# Minibinder design against a Lachnospiraceae metal-dependent hydrolase

Target sequence: MNYTAHVTVGAFTGIGISFAASRFHYDLSPVLVTVPAFLGAALPDIDHPKSHLGRRFRFTSKVVNKAFGHRTFTHSLLFCFGVFYLLMQWNLSIAVGAFSGILSHILLDMLTPFSKGVALLYPIKKRFGIFMS

Starting binder: QPEIIIIKEFLKEMLEFLKKIKKELKEEKKEMKKKRKEAIKEIKKKPNPKEKKKAKKKLKFIIILEDVLDLVEEHVETAMEIVEKLLAA

Predicted starting complex, target first:
């Protein structure tokens, strides 16, 4: 999936979560969910230097790519829950937003056919996805 | 039909919620523009080149956040357009 698809789905995921939270009377800030969901949806591709985010942060992207490769650590449940854990220490709405954005990115990549899939359970190297090549 | 009425009421609630998010985003953008003006003023007050460089980095971060808020607002407006089209059908 390309950058635009990821951040669009991420933003809509954040909107949906904040609407659901409002309907069920959970005290989440809609802006603090939606903005981090938009940003979180872009974040996993930091592991690829030619991605939209990777081209803007080339040094960080090259380091992450060299250390882990593409669609490994930053596309895992460990990364997704790790980001949630760190952000929830500061603000629950931001943590929920970022988590949902990152998760939406991972799920879309798993639904992208004819790819190598993602190492969803990193550090376990097994890859997951539909119609993997 | 009762199912169509329920769906339209749900969509109306979603549209009102989206309007609320858009209003809150506009308020955050207004606050960020204030912080931008303050950051520019802070840069002019720094005599030390090292301190000016640090203050300019803060200004660049504020500008990036303004751009992010603009992009998120565009997505909220797109969601509003989709819901409005569904209500008109």
């Amino acid at each position: 999936m390309n950058y635009t698809a990821h951040v669009t789905v991420g933003a809509f995921t954040g909107i949906g979560i904040s609407f659901a939270a409002s309907r069920f009377h959970y005290d989440l800030s809609p802006v603090l969910v939606t903005v981090p969901a938009f940003l979180g949806a872009a974040l996993p591709d930091i592991d690829h230097p030619k991605s939209h985010l990777g081209r803007r942060f080339r040094f960080t992207s090259k380091v992450v790519n060299k250390a882990f490769g593409h669609r490994t650590f930053t596309h895992s449940l460990l990364f997704c829950f790790g980001v949630f854990y760190l952000l929830m220490q500061w603000n629950l709405s931001i943590a929920v937003g970022a988590f949902s954005g990152i998760l939406s990115h991972i799920l879309l990549d798993m639904l992208t056919p004819f790819s190598k899939g993602v190492a969803l359970l990193y550090p376990i190297k097994k890859r997951f996805g539909i119609f993997m090549s | 039909q009762p199912e169509i009425i329920i769906i339209k009421e749900f969509l109306k609630e979603m549209l009102e919620f989206l309007k609320k998010i858009k209003k809150e985003l506009k308020e955050e953008k207004k606050e960020m523009k204030k912080k931008r003006k303050e950051a520019i003023k802070e840069i002019k007050k720094k005599p030390n080149p090292k301190e000016k460089k640090k203050a300019k980095k803060k200004l660049k971060f504020i500008i990036i956040l303004e751009d992010v808020l603009d992009l998120v607002e565009e997505h909220v407006e797109t969601a509003m357009e989709i819901v409005e089209k569904l209500l008109a059908a």

All structures and binding outcomes here are computational predictions, not measurements.

## E24→I + V76→L

The starting binder, the first baseline, had no reliable placement on the target, so E24 (helix 1) and V76 (helix 2) had no known partners. The model judged this variant less likely to bind. Its placement remained uncertain too.

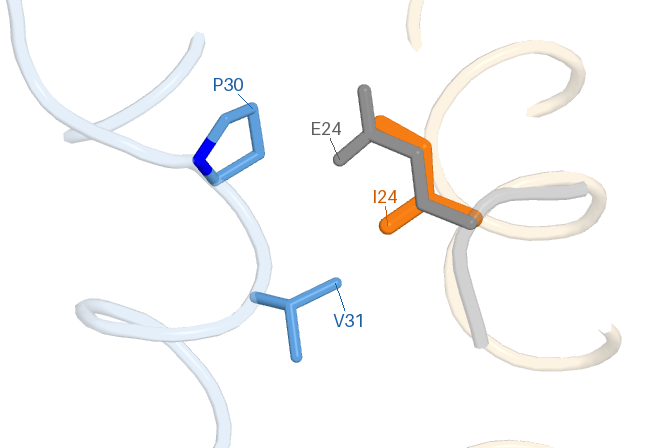
E24→I near target P30 and V31, with the old side chain gray, the new one orange and target residues blue. Dashes in these pictures mark polar contacts in a single prediction; a bond that most other predictions lack is treated as absent in the text.

## F10→M + F17→I + L69→M

These swaps replaced two helix 1 rings and a helix 2 leucine, all without assigned contacts. Binding became less likely, by the model, and no dependable pose emerged to show why.

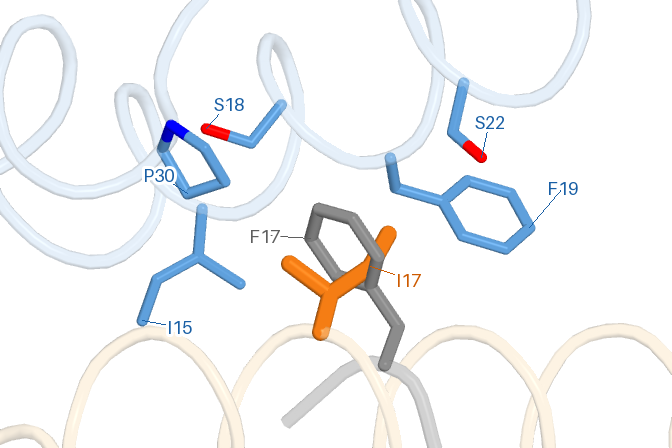
F17→I with target I15, S18, F19, S22 and P30.

## F10→I + L71→Y

Helix 1 gave up a ring and helix 2 gained one, at positions with unknown partners. The predicted chance of binding fell. The binder still had no clear position.

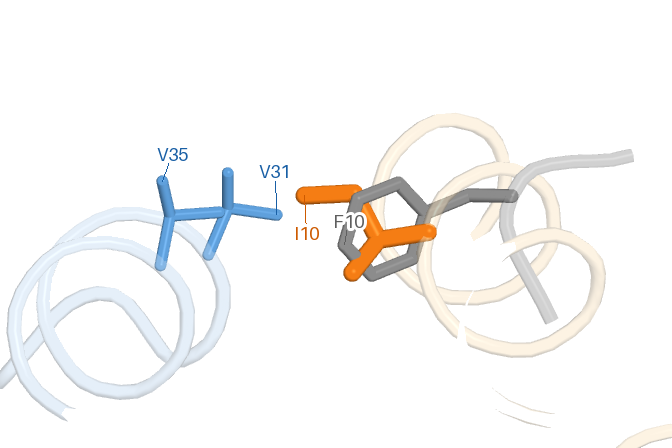
F10→I with target V31 and V35, the old binder overlaid on the new pose.

## F17→Q + E24→L

Neither helix 1 residue had established contacts before this exchange of polar and nonpolar character. The variant was less likely to bind, by the model, and its pose was unresolved.

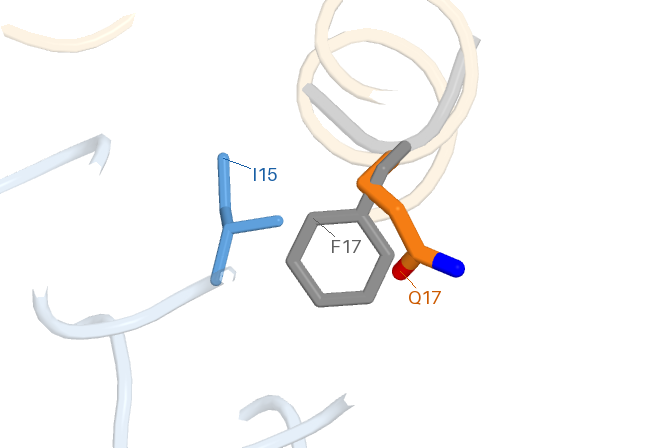
F17→Q with target I15, the old binder overlaid on the new pose.

## E24→D + V72→L

One swap shortened an acid and the other enlarged a hydrophobic residue, neither with known partners. The model rated binding less likely, again without a trustworthy interface.

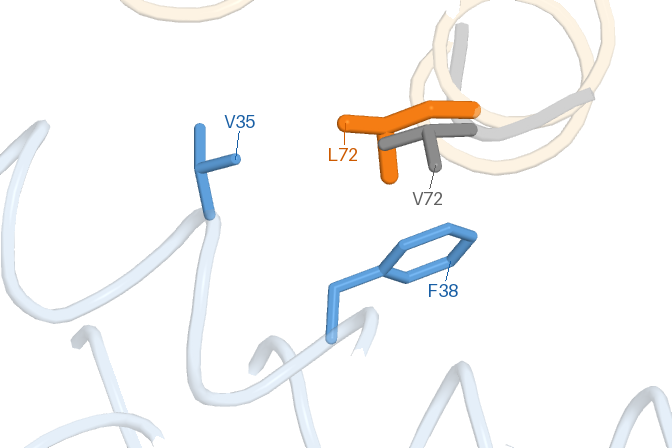
V72→L with target V35 and F38, the old binder overlaid on the new pose.

## F10→I + I21→H

F10 and I21, both on helix 1, had no defined contacts. This variant was far more likely to bind, by the model, and became the baseline.

A confident pose appeared. I10 rested on target F19, while H21 lay against target P30 and V31 and hydrogen-bonded to T34. Histidine can both pack and satisfy a hydroxyl, which may have fixed the helix in place. F10→I had earlier lost alongside L71→Y, hinting at a role for H21, but neither swap was tested alone.

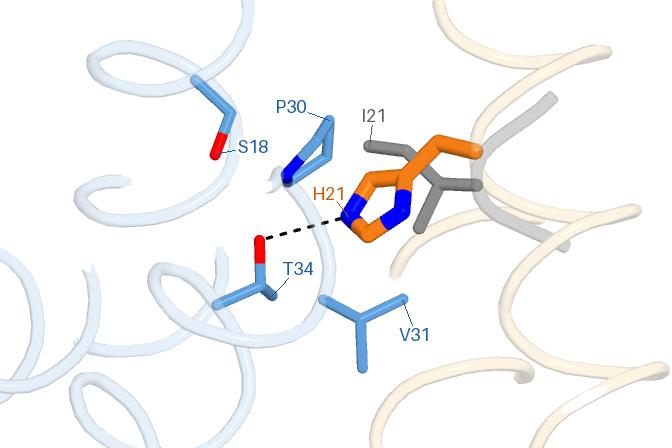
I21→H with target S18, P30, V31 and T34.

## I10→M + A79→S

I10 sat against target F19, and A79 grazed target F12 and I15. The model found the variant far less likely to bind. Both new residues kept the same partners, so contacts did not explain the drop. A hydroxyl beside nonpolar side chains, or methionine's flexibility, may have been costly.

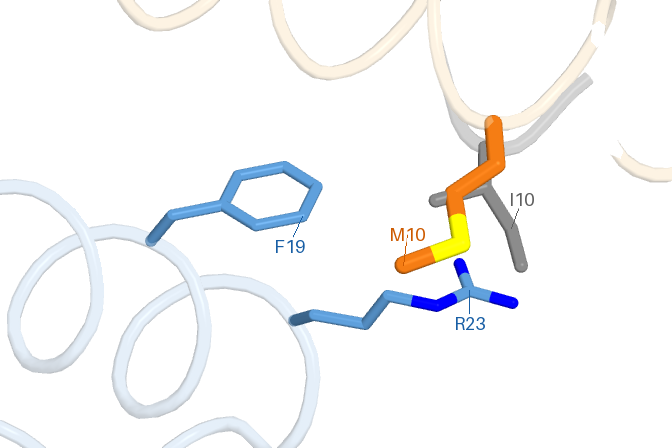
I10→M with target F19 and R23.

## E13→D + V72→I

E13 lay on target F19 and formed a salt bridge with R23, while V72 nestled among target T34, V35 and F38. Predicted binding became far less likely. D13 kept both interactions, but I72 lost target V35 and binder V68 lost target L39. The extra bulk at 72 may have displaced helix 2, though aspartate is also a poorer helix former than glutamate.

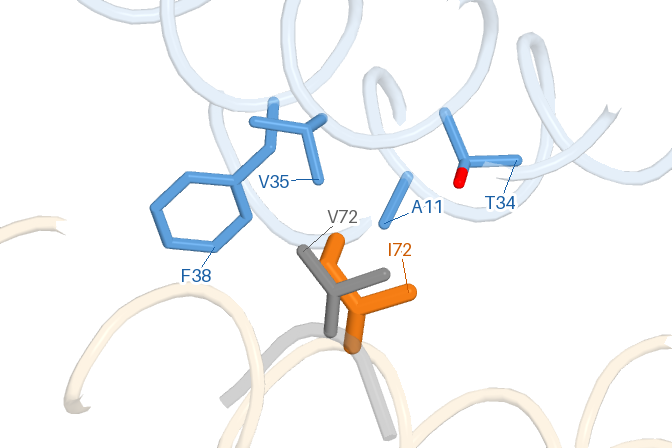
V72→I with target A11, T34, V35 and F38.

## F17→I + V68→F

F17 spanned target S18, F19, S22 and P30, and V68 met target F38 and L39. By the model, the variant was far less likely to bind. The confident pose vanished. Isoleucine may have been too small to cover the ring's patch, or phenylalanine too large at 68.

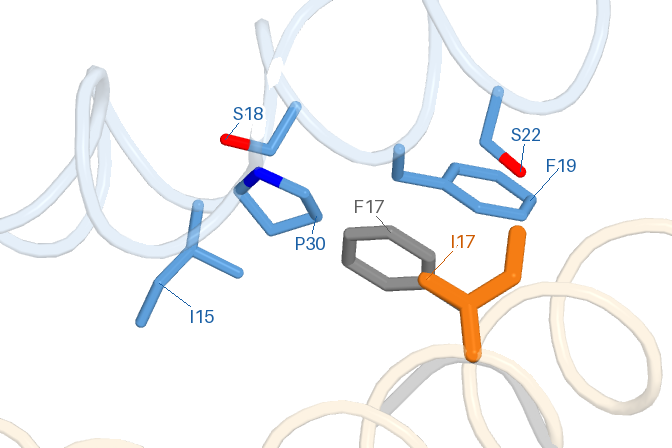
F17→I with target I15, S18, F19, S22 and P30, the variant overlaid on the earlier design's pose.

## K60→D + V68→T

On helix 2, K60 had no persistent partner, and V68 touched target F38 and L39. The model considered this variant more likely to bind, and both swaps were kept.

D60 formed a salt bridge with target R56. T68, shaped much like valine, retained both contacts, and binder L69 reached target V35. Replacing a positive charge with a negative one near arginine plausibly helped, although the swaps were not separated.

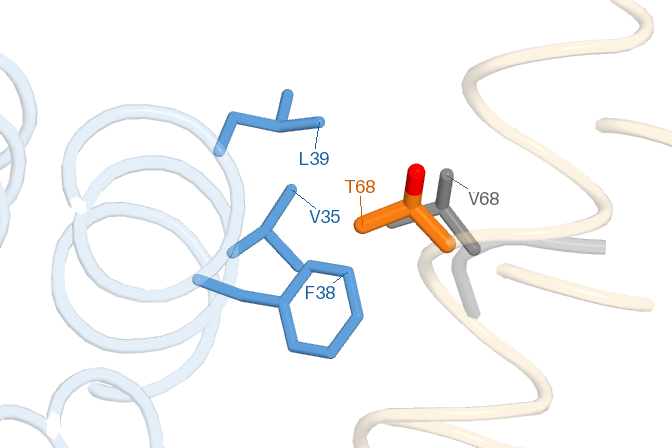
V68→T with target V35, F38 and L39.

## K57→F + I63→L

Neither helix 2 residue made lasting contact with the target. Binding was more likely, by the model, and the variant became the baseline. The new side chains also lacked steady partners, though binder T68 gained target V35. The benefit may have been indirect, perhaps because leucine suits a helix better than isoleucine.

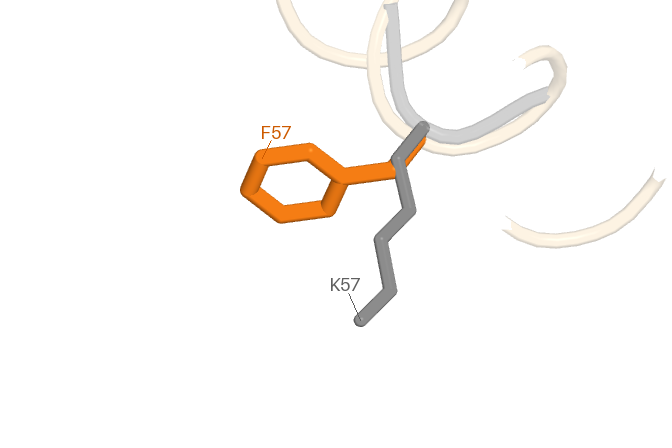
K57→F, with no target residue close enough to draw.

## M14→F + K41→R + L71→N

M14 touched target F19, L71 touched target F38, and K41 had no regular partner. The modelled likelihood of binding was about unchanged, so the baseline stayed. F14 added target I15, N71 still met F38, and R41 remained unengaged. Binder I64 also settled against target R56. Better coverage at 14 may have offset a polar residue beside the F38 ring.

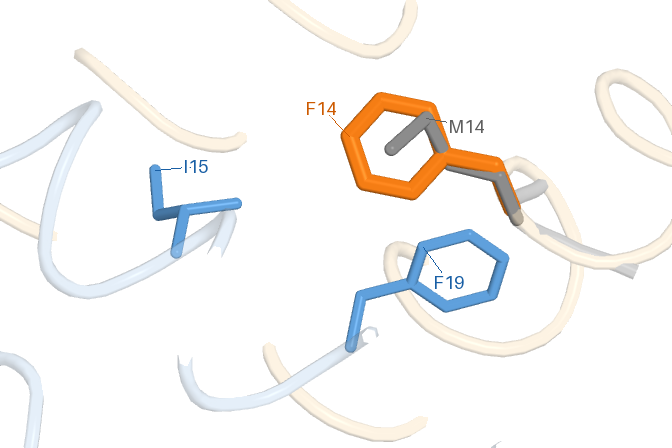
M14→F with target I15 and F19.

## M14→F + L25→V

In the baseline, M14 contacted target F19 and L25 leaned on target V31. The model made this pair less likely to bind. F14 again reached I15 as well as F19, but V25 only brushed V31, and binder H75 lost its hydrogen bond to target T8. Valine's shorter reach probably loosened the fit.

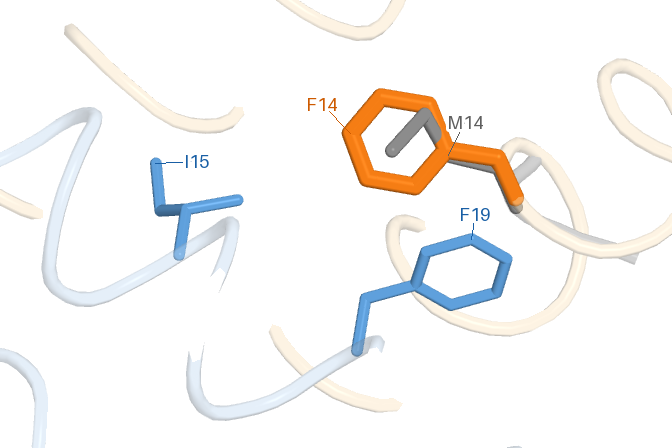
M14→F with target I15 and F19.

## M14→F + L18→N + I64→L

M14 lay on target F19, L18 skimmed target I15, and I64 made only glancing contact with target L39, R56 and F57. This variant was more likely to bind, by the model, and all three swaps were carried forward.

F14 covered I15 and F19, N18 stayed marginal, and L64 fitted against target L39, L53, R56 and F57. Binder H21 added a hydrogen bond to the target P30 backbone, binder F57 met target F57, and binder A79 met target F12. Closer packing along both helices may explain the gain, but no single swap could be credited.

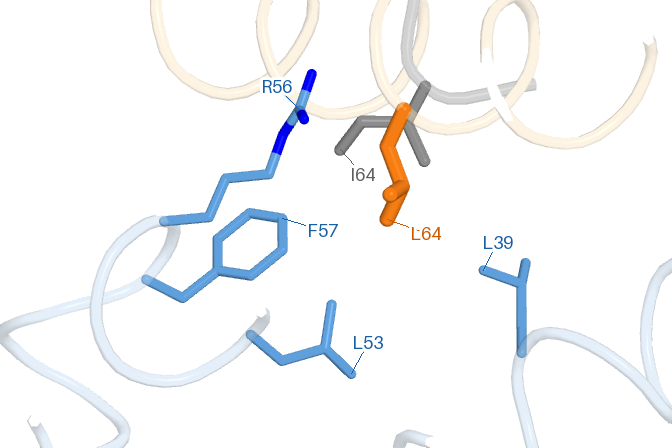
I64→L with target L39, L53, R56 and F57.

## H21→Y + V76→M

H21 packed against target P30, V31 and T34, hydrogen-bonding to P30 and T34, while V76 touched target I15. The model rated binding far less likely.

Y21 kept both hydrogen bonds but stopped packing against T34, and M76 hardly reached I15. Binder E24 gained target V31, but binder L25, L64 and V72 lost target V31, L53 and V35, respectively. The larger side chains may have pushed the helices out of position.

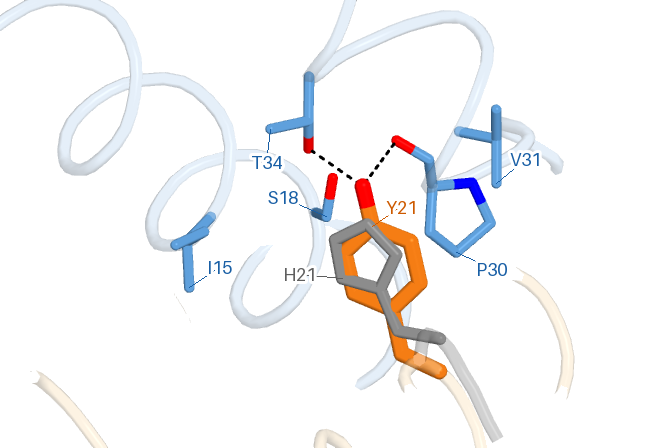
H21→Y with target I15, S18, P30, V31 and T34.

## L63→F + L64→I

L63 grazed target R56, and L64 contacted target L39, L53, R56 and F57. By the model, the variant was about as likely to bind as the baseline, which was retained. F63 had no steady partner, I64 kept only R56 and F57, and the contact between binder F57 and target F57 disappeared. These losses cost little, suggesting a tolerant edge of the interface.

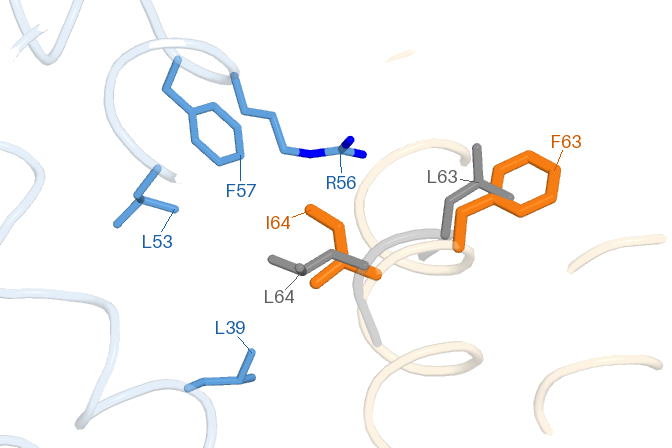
L64→I and L63→F with target L39, L53, R56 and F57.

## L69→I + V72→Y

L69 touched target V35, and V72 sat among target T34, V35 and F38. Binding was far less likely, according to the model.

I69 barely reached V35. Y72 kept valine's partners and hydrogen-bonded to T34, and binder H75 gained target F38. However, binder H21 lost both hydrogen bonds and its packing against T34. Tyrosine probably crowded the histidine out of its site.

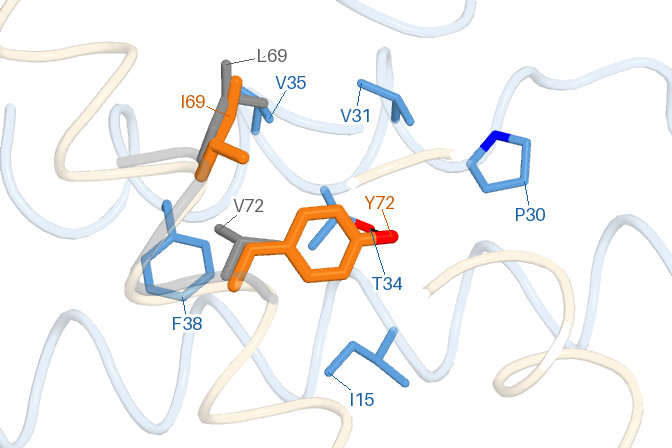
V72→Y and L69→I with target I15, P30, V31, T34, V35 and F38.

## What the predictions favored

The best design came from the M14→F + L18→N + I64→L variant and also carried F10→I, I21→H, K57→F, K60→D, I63→L and V68→T. It had a confident interface and was far more likely to bind than the start, by the model.

Final binder: QPEIIIIKEILKEFLEFNKKHKKELKEEKKEMKKKRKEAIKEIKKKPNPKEKKKAKFKLDFILLLEDTLDLVEEHVETAMEIVEKLLAA

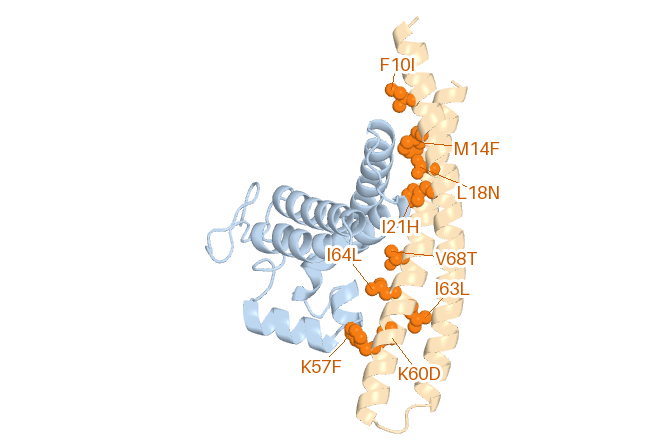
The final complex, with the target pale blue, the binder pale orange and side chains changed from the start as orange spheres.

The predictions favored hydrophobic packing on a mostly helical target surface, with a few well-placed polar groups. On binder helix 1, I10, F14 and the broad F17 ring surrounded target F19, and E13 paired with target R23. H21 supplied a compact polar ring for target P30 and T34, while L25 had the length to reach target V31.

On binder helix 2, small branched T68 and V72 suited the surface around target F38, flanked by L69 and L71. H75 hydrogen-bonded to target T8, V76 covered target I15, and T78 and A79 met target F12. Acids suited target R56: in the final model, D67 made the salt bridge and D60 a backbone hydrogen bond. Nearby, position 64 accepted leucine or isoleucine.

The predictions disfavored variants that added bulk at binder 21, 68, 72 or 76, removed the ring at 17, shortened 13 or 25, or paired methionine at 10 with serine at 79. Since swaps always came in groups, these remain inferences about individual positions.